# Nanobody Designs Against a Pseudomonas DUF1652 Protein

Target, a DUF1652 domain-containing protein from Pseudomonas: MTTPRMIANSFRNYLAGYDCLVSISDTHEVTLQFSSHVNPQENITIPGVALDLLANDEAVRRMSEVLHDEFALLLAGARRTPRIGRACS

Starting nanobody, numbered sequentially along its chain: QWQLVESGGGLVQAGGSLRLSCTASGFTLIFYRVGWYRQTAGNEREWVAFISSAGSTNYADSVKGRFTISRDNAKNTVYLQMNSLKPEDTAVYYCAAGFFIGHWGSWGQGTPVTVSS

Every structure and outcome here comes from computational prediction, not from an assay.

## Design 1

What is the predicted binding consequence of the nanobody mutations Ala54→Asp in CDR2 and Trp104→Tyr in CDR3?

Result: Reduced binding, with no reliable pose. In the starting design, the binder's Ala54 touches target Glu29 and Ala50, and its Trp104 backbone hydrogen-bonds to target Thr81. Aspartate may repel the glutamate, but the two mutations' effects cannot be separated.

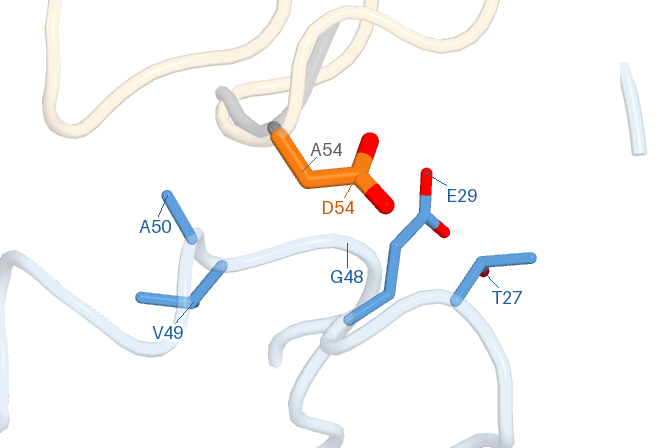
Ala54→Asp laid onto the earlier pose, with the old side chain gray, the new one orange, and target residues including Glu29, Gly48 and Ala50 blue. Each close-up shows one of several predicted models, with close polar atoms joined by dashes; the description keeps to bonds found in a majority of the models.

## Design 2

Is Ser52→Arg in CDR2 estimated to strengthen, weaken or preserve binding?

Result: Preserves it, by this estimate, and the starting design remains the current lead. Arginine still touches target Gly48 but trades serine's hydrogen bond to target Glu29 for one to the target's Ser89 backbone. Binder Arg33 loses contact with target Pro47. Gains and losses may roughly cancel.

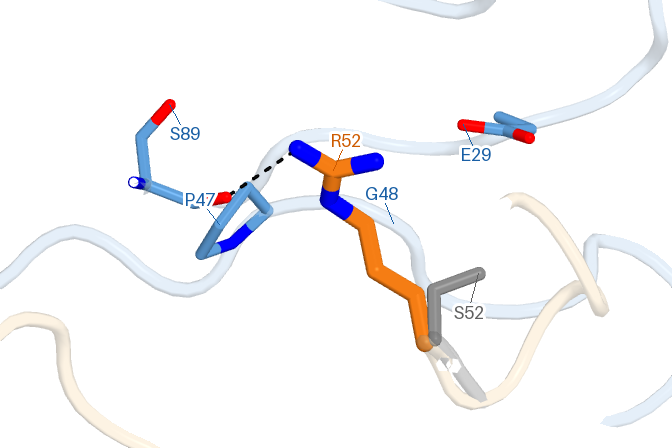
Ser52→Arg with target Glu29, Pro47, Gly48 and Ser89.

## Design 3

Is Ser53→Trp in CDR2 expected to leave the target bound more firmly than the current lead does?

Result: No, less firmly. Serine makes a backbone-to-backbone hydrogen bond with target Gly48, whereas the variant cannot be placed with confidence. Where two main chains run this close, an indole ring may not fit.

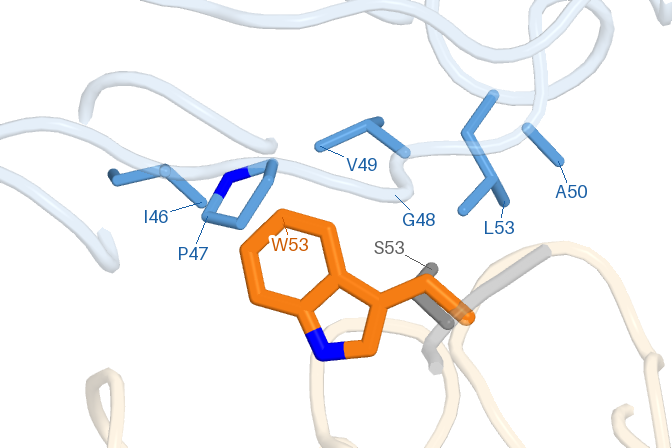
Ser53→Trp with target Ile46 through Ala50 and Leu53.

## Design 4

Does Phe31→Leu in CDR1 reduce predicted affinity?

Result: Yes, it reduces it. Phenylalanine rests on the target's helical residues Leu53, Met63 and Val66, while the variant's pose is uncertain. Leucine is also hydrophobic, so this patch may prefer a broad, flat ring.

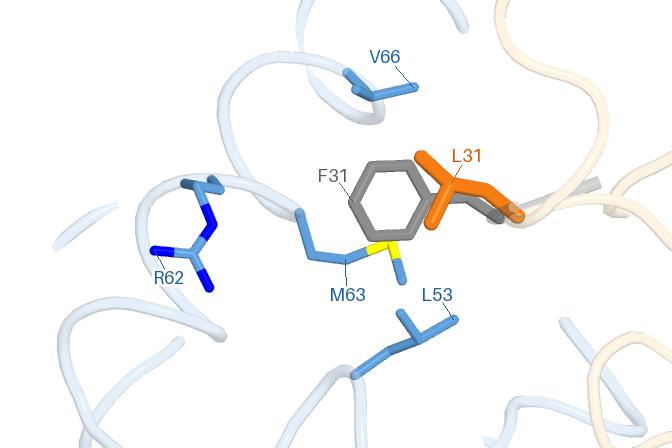
Phe31→Leu with target Leu53, Met63 and Val66.

## Design 5

What does Ala54→Val alone do to modelled binding?

Result: Reduced binding, without a dependable pose. Alanine lies against target Glu29 and Ala50, its backbone hydrogen-bonded to that of target Gly48. A branched side chain plausibly crowds this close approach.

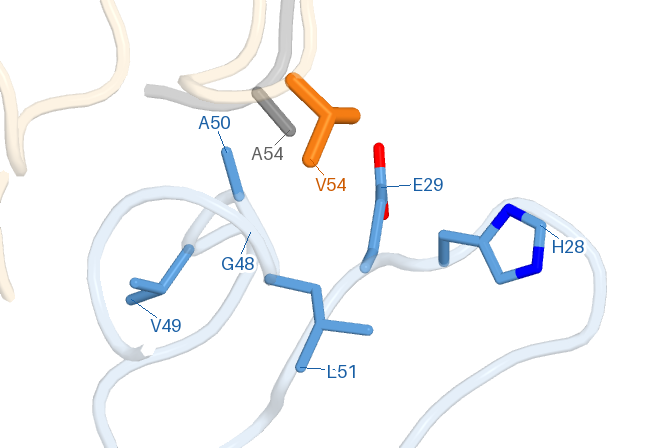
Ala54→Val with target Glu29, Gly48 and Ala50.

## Design 6

By the best estimate, does Phe31→Tyr strengthen, weaken or preserve binding?

Result: Strengthens, by this estimate, and this design becomes the current lead. Tyrosine keeps a ring on target Leu53, Met63 and Val66, so the local contacts do not explain the gain. Elsewhere, binder Trp2 meets target Arg79 and binder Glu44 hydrogen-bonds to the target's Gly85 backbone, while binder Gly102 loses its bond to target Thr81.

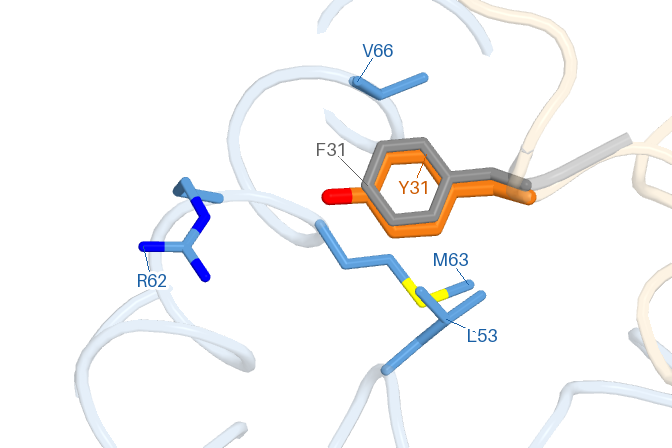
Phe31→Tyr with target Leu53, Met63 and Val66.

## Design 7

Are Tyr31→Val and Trp104→Gln together predicted to hold the target more firmly?

Result: No, far less firmly, and no convincing pose emerges. Valine removes the ring that covers target Leu53, Met63 and Val66. Glutamine replaces a tryptophan whose backbone bonds to target Thr81. Either mutation, or both, could be responsible.

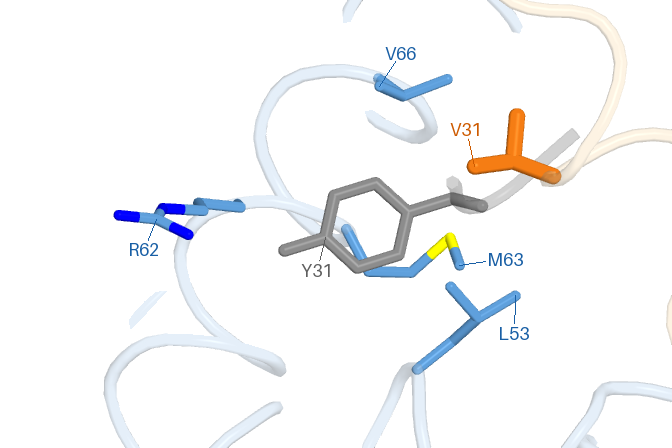
Tyr31→Val with target Leu53, Met63 and Val66.

## Design 8

Do Phe100→Ile and Gly105→Ser, both in CDR3, reduce computed affinity?

Result: No, they raise it, and both join the current lead. Isoleucine keeps phenylalanine's contacts with target Ile44, Glu70, Phe71 and Leu74, giving up Ile46. Serine retains glycine's backbone bond to target Arg79 and adds a hydrogen bond to target Glu70, whose carboxylate suits a hydroxyl. Elsewhere, binder Glu44 and Trp47 lose hold of target Gly85 and Cys88, respectively. Neither mutation can be credited alone.

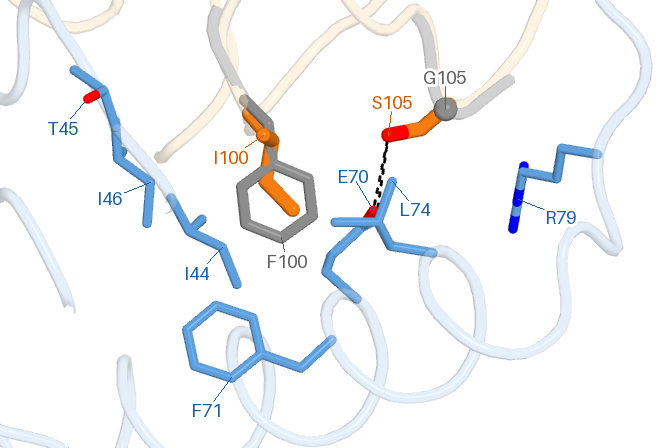
Phe100→Ile and Gly105→Ser with target Ile44, Glu70, Phe71, Leu74 and Arg79.

## Design 9

What is the expected binding consequence of Ser52→Thr?

Result: Essentially unaltered binding, so serine stays. Threonine also carries a hydroxyl, and it keeps the hydrogen bond to target Glu29 and the contact with target Gly48. Binder Trp47 regains target Cys88 without evident benefit.

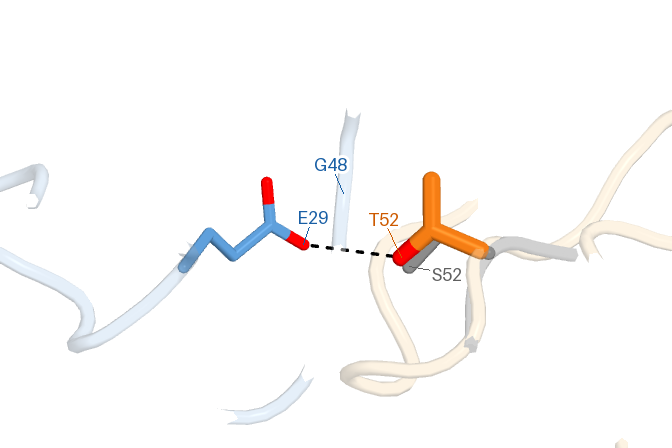
Ser52→Thr with target Glu29 and Gly48.

## Design 10

Is Phe99→Val in CDR3 estimated to strengthen, weaken or preserve binding?

Result: Strengthens it greatly, by this estimate, and valine is carried forward. Phenylalanine touches target Ile46, Met63, Val66, Leu67 and Glu70, of which valine keeps only Ile46 and Glu70. Lost contacts do not explain a gain, but the ring may be too bulky to sit comfortably against the helix.

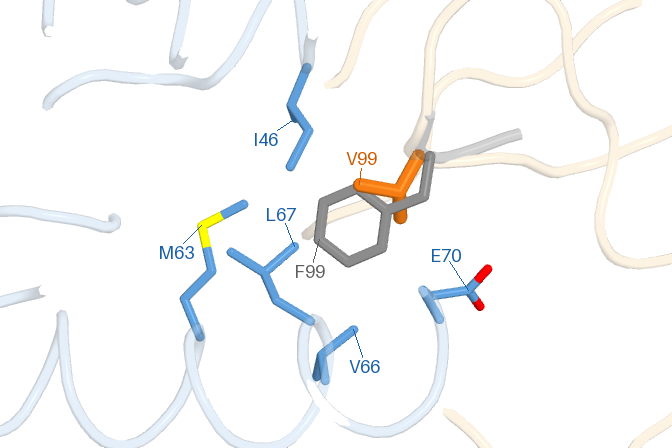
Phe99→Val with target Ile46, Met63, Val66, Leu67 and Glu70.

## Design 11

Is Ala54→Leu predicted to leave the target bound more firmly?

Result: No, far less firmly. Leucine keeps alanine's contacts, and binder Ser53 gains a hydrogen bond to the target's Gly48 backbone. However, binder Ser52 loses target Glu29 and Gly48, and binder Ile30 loses target Leu53. The extra bulk seems to displace its neighbours.

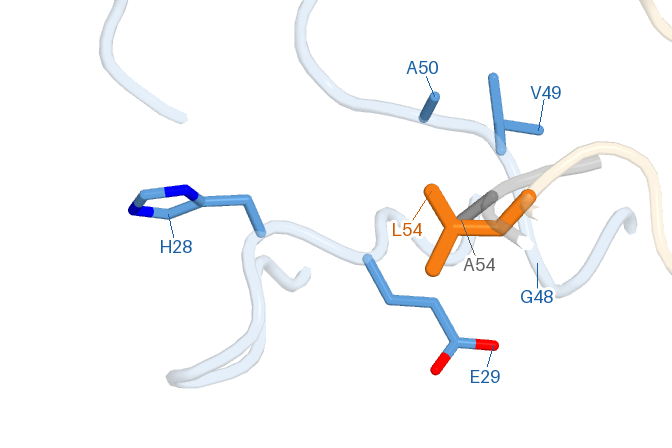
Ala54→Leu with target Glu29, Gly48 and Ala50.

## Design 12

Does Tyr31→Leu reduce modelled affinity?

Result: Yes, it reduces it sharply. Leucine still reaches target Leu53, Met63 and Val66, so no missing partner accounts for the drop. As in Design 4, an aromatic ring appears to fit this surface better.

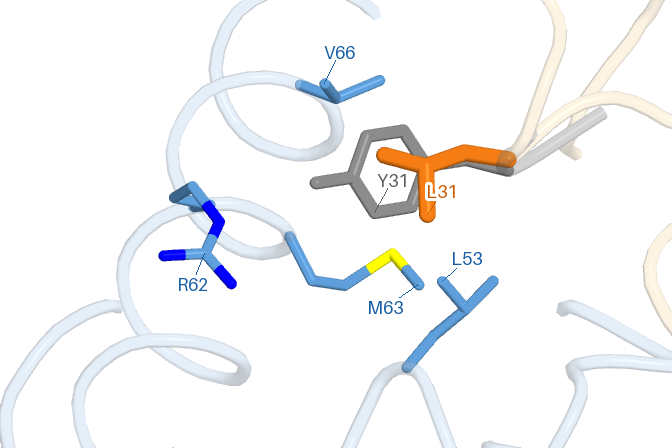
Tyr31→Leu with target Leu53, Met63 and Val66.

## Design 13

What does Tyr32→Val in CDR1 do to predicted binding?

Result: Greatly reduced binding. Tyrosine lies against target Val66 and Glu70 and hydrogen-bonds to the latter. Valine, shorter and without a hydroxyl, makes no lasting target contact, which probably explains the loss. A new contact between binder Trp2 and target Glu70 does not compensate.

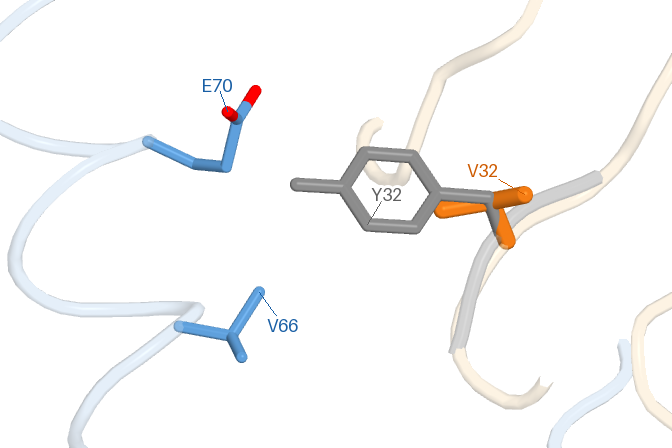
Tyr32→Val with target Val66 and Glu70.

## Design 14

By the best estimate, does Ser105→Lys strengthen, weaken or preserve binding?

Result: Weakens, by this estimate. Serine's hydrogen bond to target Glu70 gives way to a salt bridge and packing against the same residue. Immobilising a long side chain and stripping water from its charge may cost more than the pairing returns.

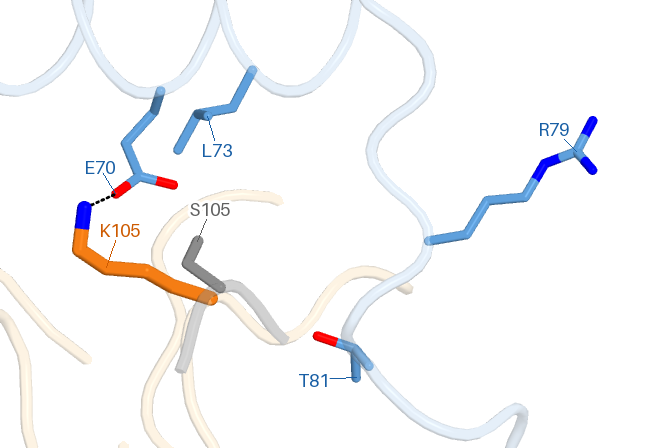
Ser105→Lys with target Glu70, Leu73, Arg79 and Thr81.

## Design 15

Is Tyr31→Pro expected to hold the target more firmly than the current lead does?

Result: No, less firmly. Proline keeps target Met63 and Val66 but loses target Leu53, while binder Arg33 picks up target Pro47. The missing aromatic surface probably matters, though the contacts do not explain why proline costs less than leucine.

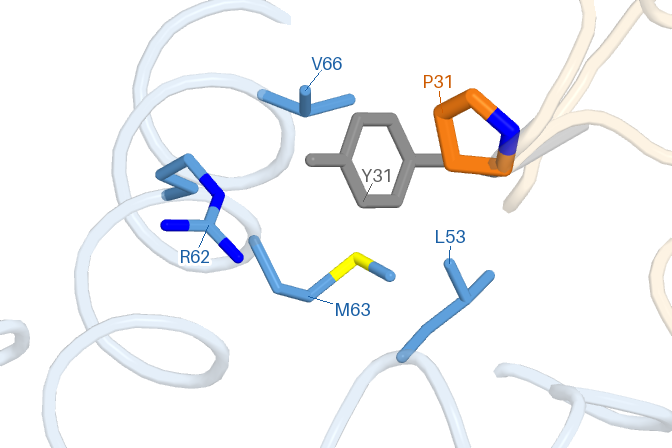
Tyr31→Pro with target Leu53, Met63 and Val66.

## Design 16

Do Tyr32→Arg and Ser52→Lys together reduce predicted affinity?

Result: Yes, they reduce it. Both exchange hydrogen bonds for salt bridges, arginine with target Glu70 and lysine with target Glu29, but tyrosine's packing against target Val66 and Glu70 disappears. Designs 2, 9 and 13 suggest that losing the tyrosine is the costlier change, although neither is isolated here.

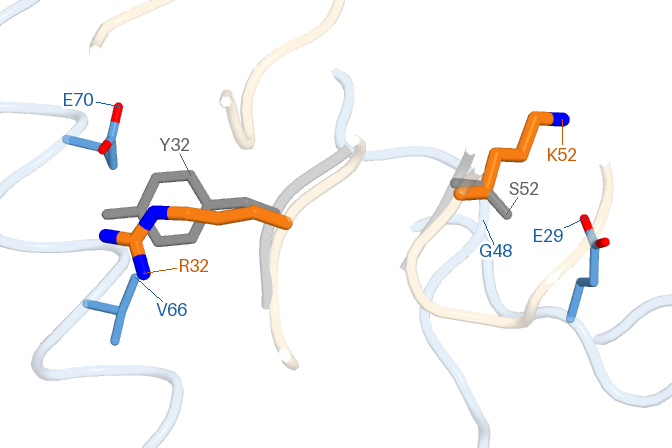
Tyr32→Arg and Ser52→Lys with target Glu29, Gly48, Val66 and Glu70.

## Design 17

What is the computed binding consequence of Ser105→Asn?

Result: Reduced binding. Asparagine hydrogen-bonds to target Glu70 just as serine does, so the contacts leave the loss unexplained. The larger amide may fit less easily than a compact hydroxyl.

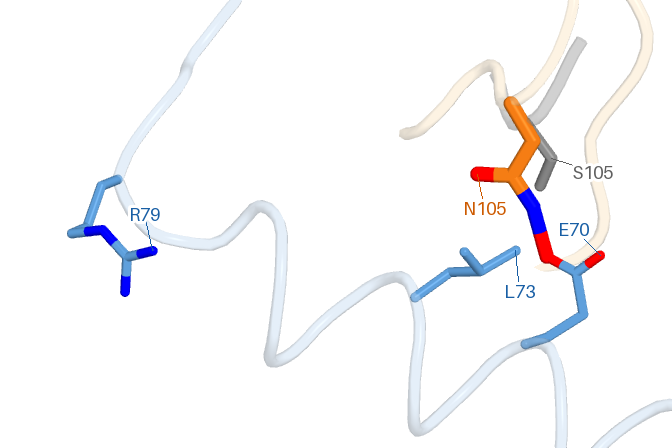
Ser105→Asn with target Glu70, Leu73 and Arg79.

## Design 18

Are Ala54→Ile and Val99→Trp together estimated to strengthen, weaken or preserve binding?

Result: They weaken it greatly, by this estimate, leaving no trustworthy pose. In the current lead, alanine sits against target Glu29 and Ala50, and valine against target Ile46 and Glu70. Both mutations add bulk where smaller residues fare better, so crowding at either site is plausible.

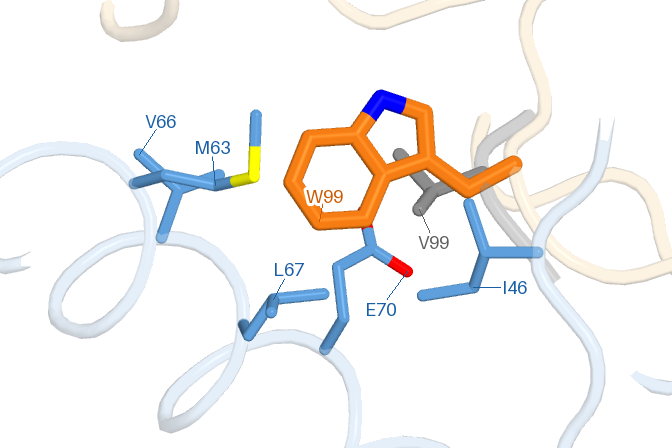
Val99→Trp with target Ile46, Met63, Val66, Leu67 and Glu70.

## Design 19

Is Ser105→Tyr predicted to leave the target bound more firmly?

Result: No, less firmly. Tyrosine keeps a hydrogen bond to target Glu70 and also leans against it, and binder Arg33 gains target Pro47. The added contacts do not explain the decline. As with lysine and asparagine, size may be the obstacle.

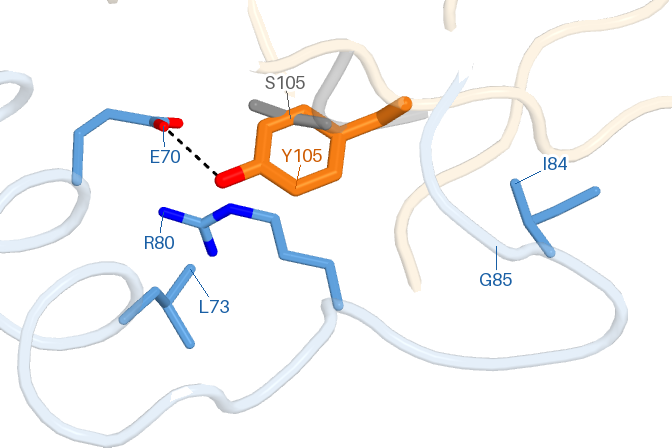
Ser105→Tyr, with the old binder laid onto the new pose, beside target Glu70, Leu73, Arg80 and Ile84.

## What the target wants from a binder

Design 10 is the best overall, with far better predicted binding than the start. It carries Phe31→Tyr, Phe99→Val, Phe100→Ile and Gly105→Ser.

Its sequence: QWQLVESGGGLVQAGGSLRLSCTASGFTLIYYRVGWYRQTAGNEREWVAFISSAGSTNYADSVKGRFTISRDNAKNTVYLQMNSLKPEDTAVYYCAAGVIIGHWSSWGQGTPVTVSS

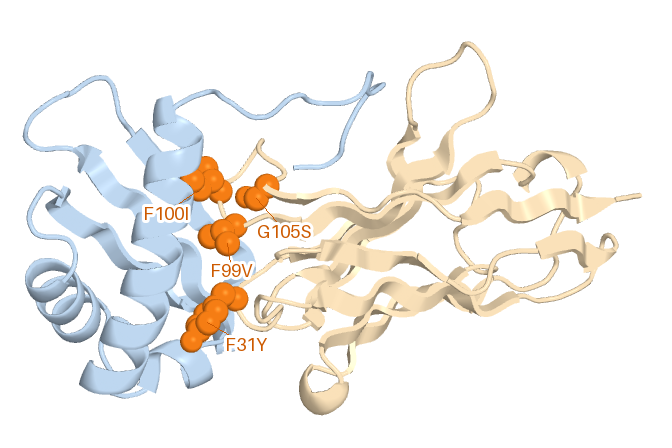
The whole final complex, with the target pale blue, the binder pale orange, and side chains that differ from the start as orange spheres.

Against the target's helices, the predictions favor aromatic residues in CDR1. Binder Tyr31 covers target Leu53, Met63 and Val66, while binder Tyr32 combines packing with a hydrogen bond to target Glu70.

In CDR3 they favor compact side chains, most clearly binder Val99 against target Ile46 and Glu70. Binder Ile100, on target Ile44, Phe71 and Leu74, and binder Ser105, bonded to target Glu70, are favored as a pair, and serine outranks every larger replacement tried.

In CDR2, where the binder's backbone pairs with target Gly48, they favor the binder's small Ser53 and Ala54. Binder position 52 is more forgiving, accepting threonine or arginine.

The predictions argue against removing the binder's aromatic rings at 31 and 32 or adding bulk at 53, 54, 99 and 105. A new salt bridge or extra contact does not ensure a better design, and fit appears to matter more.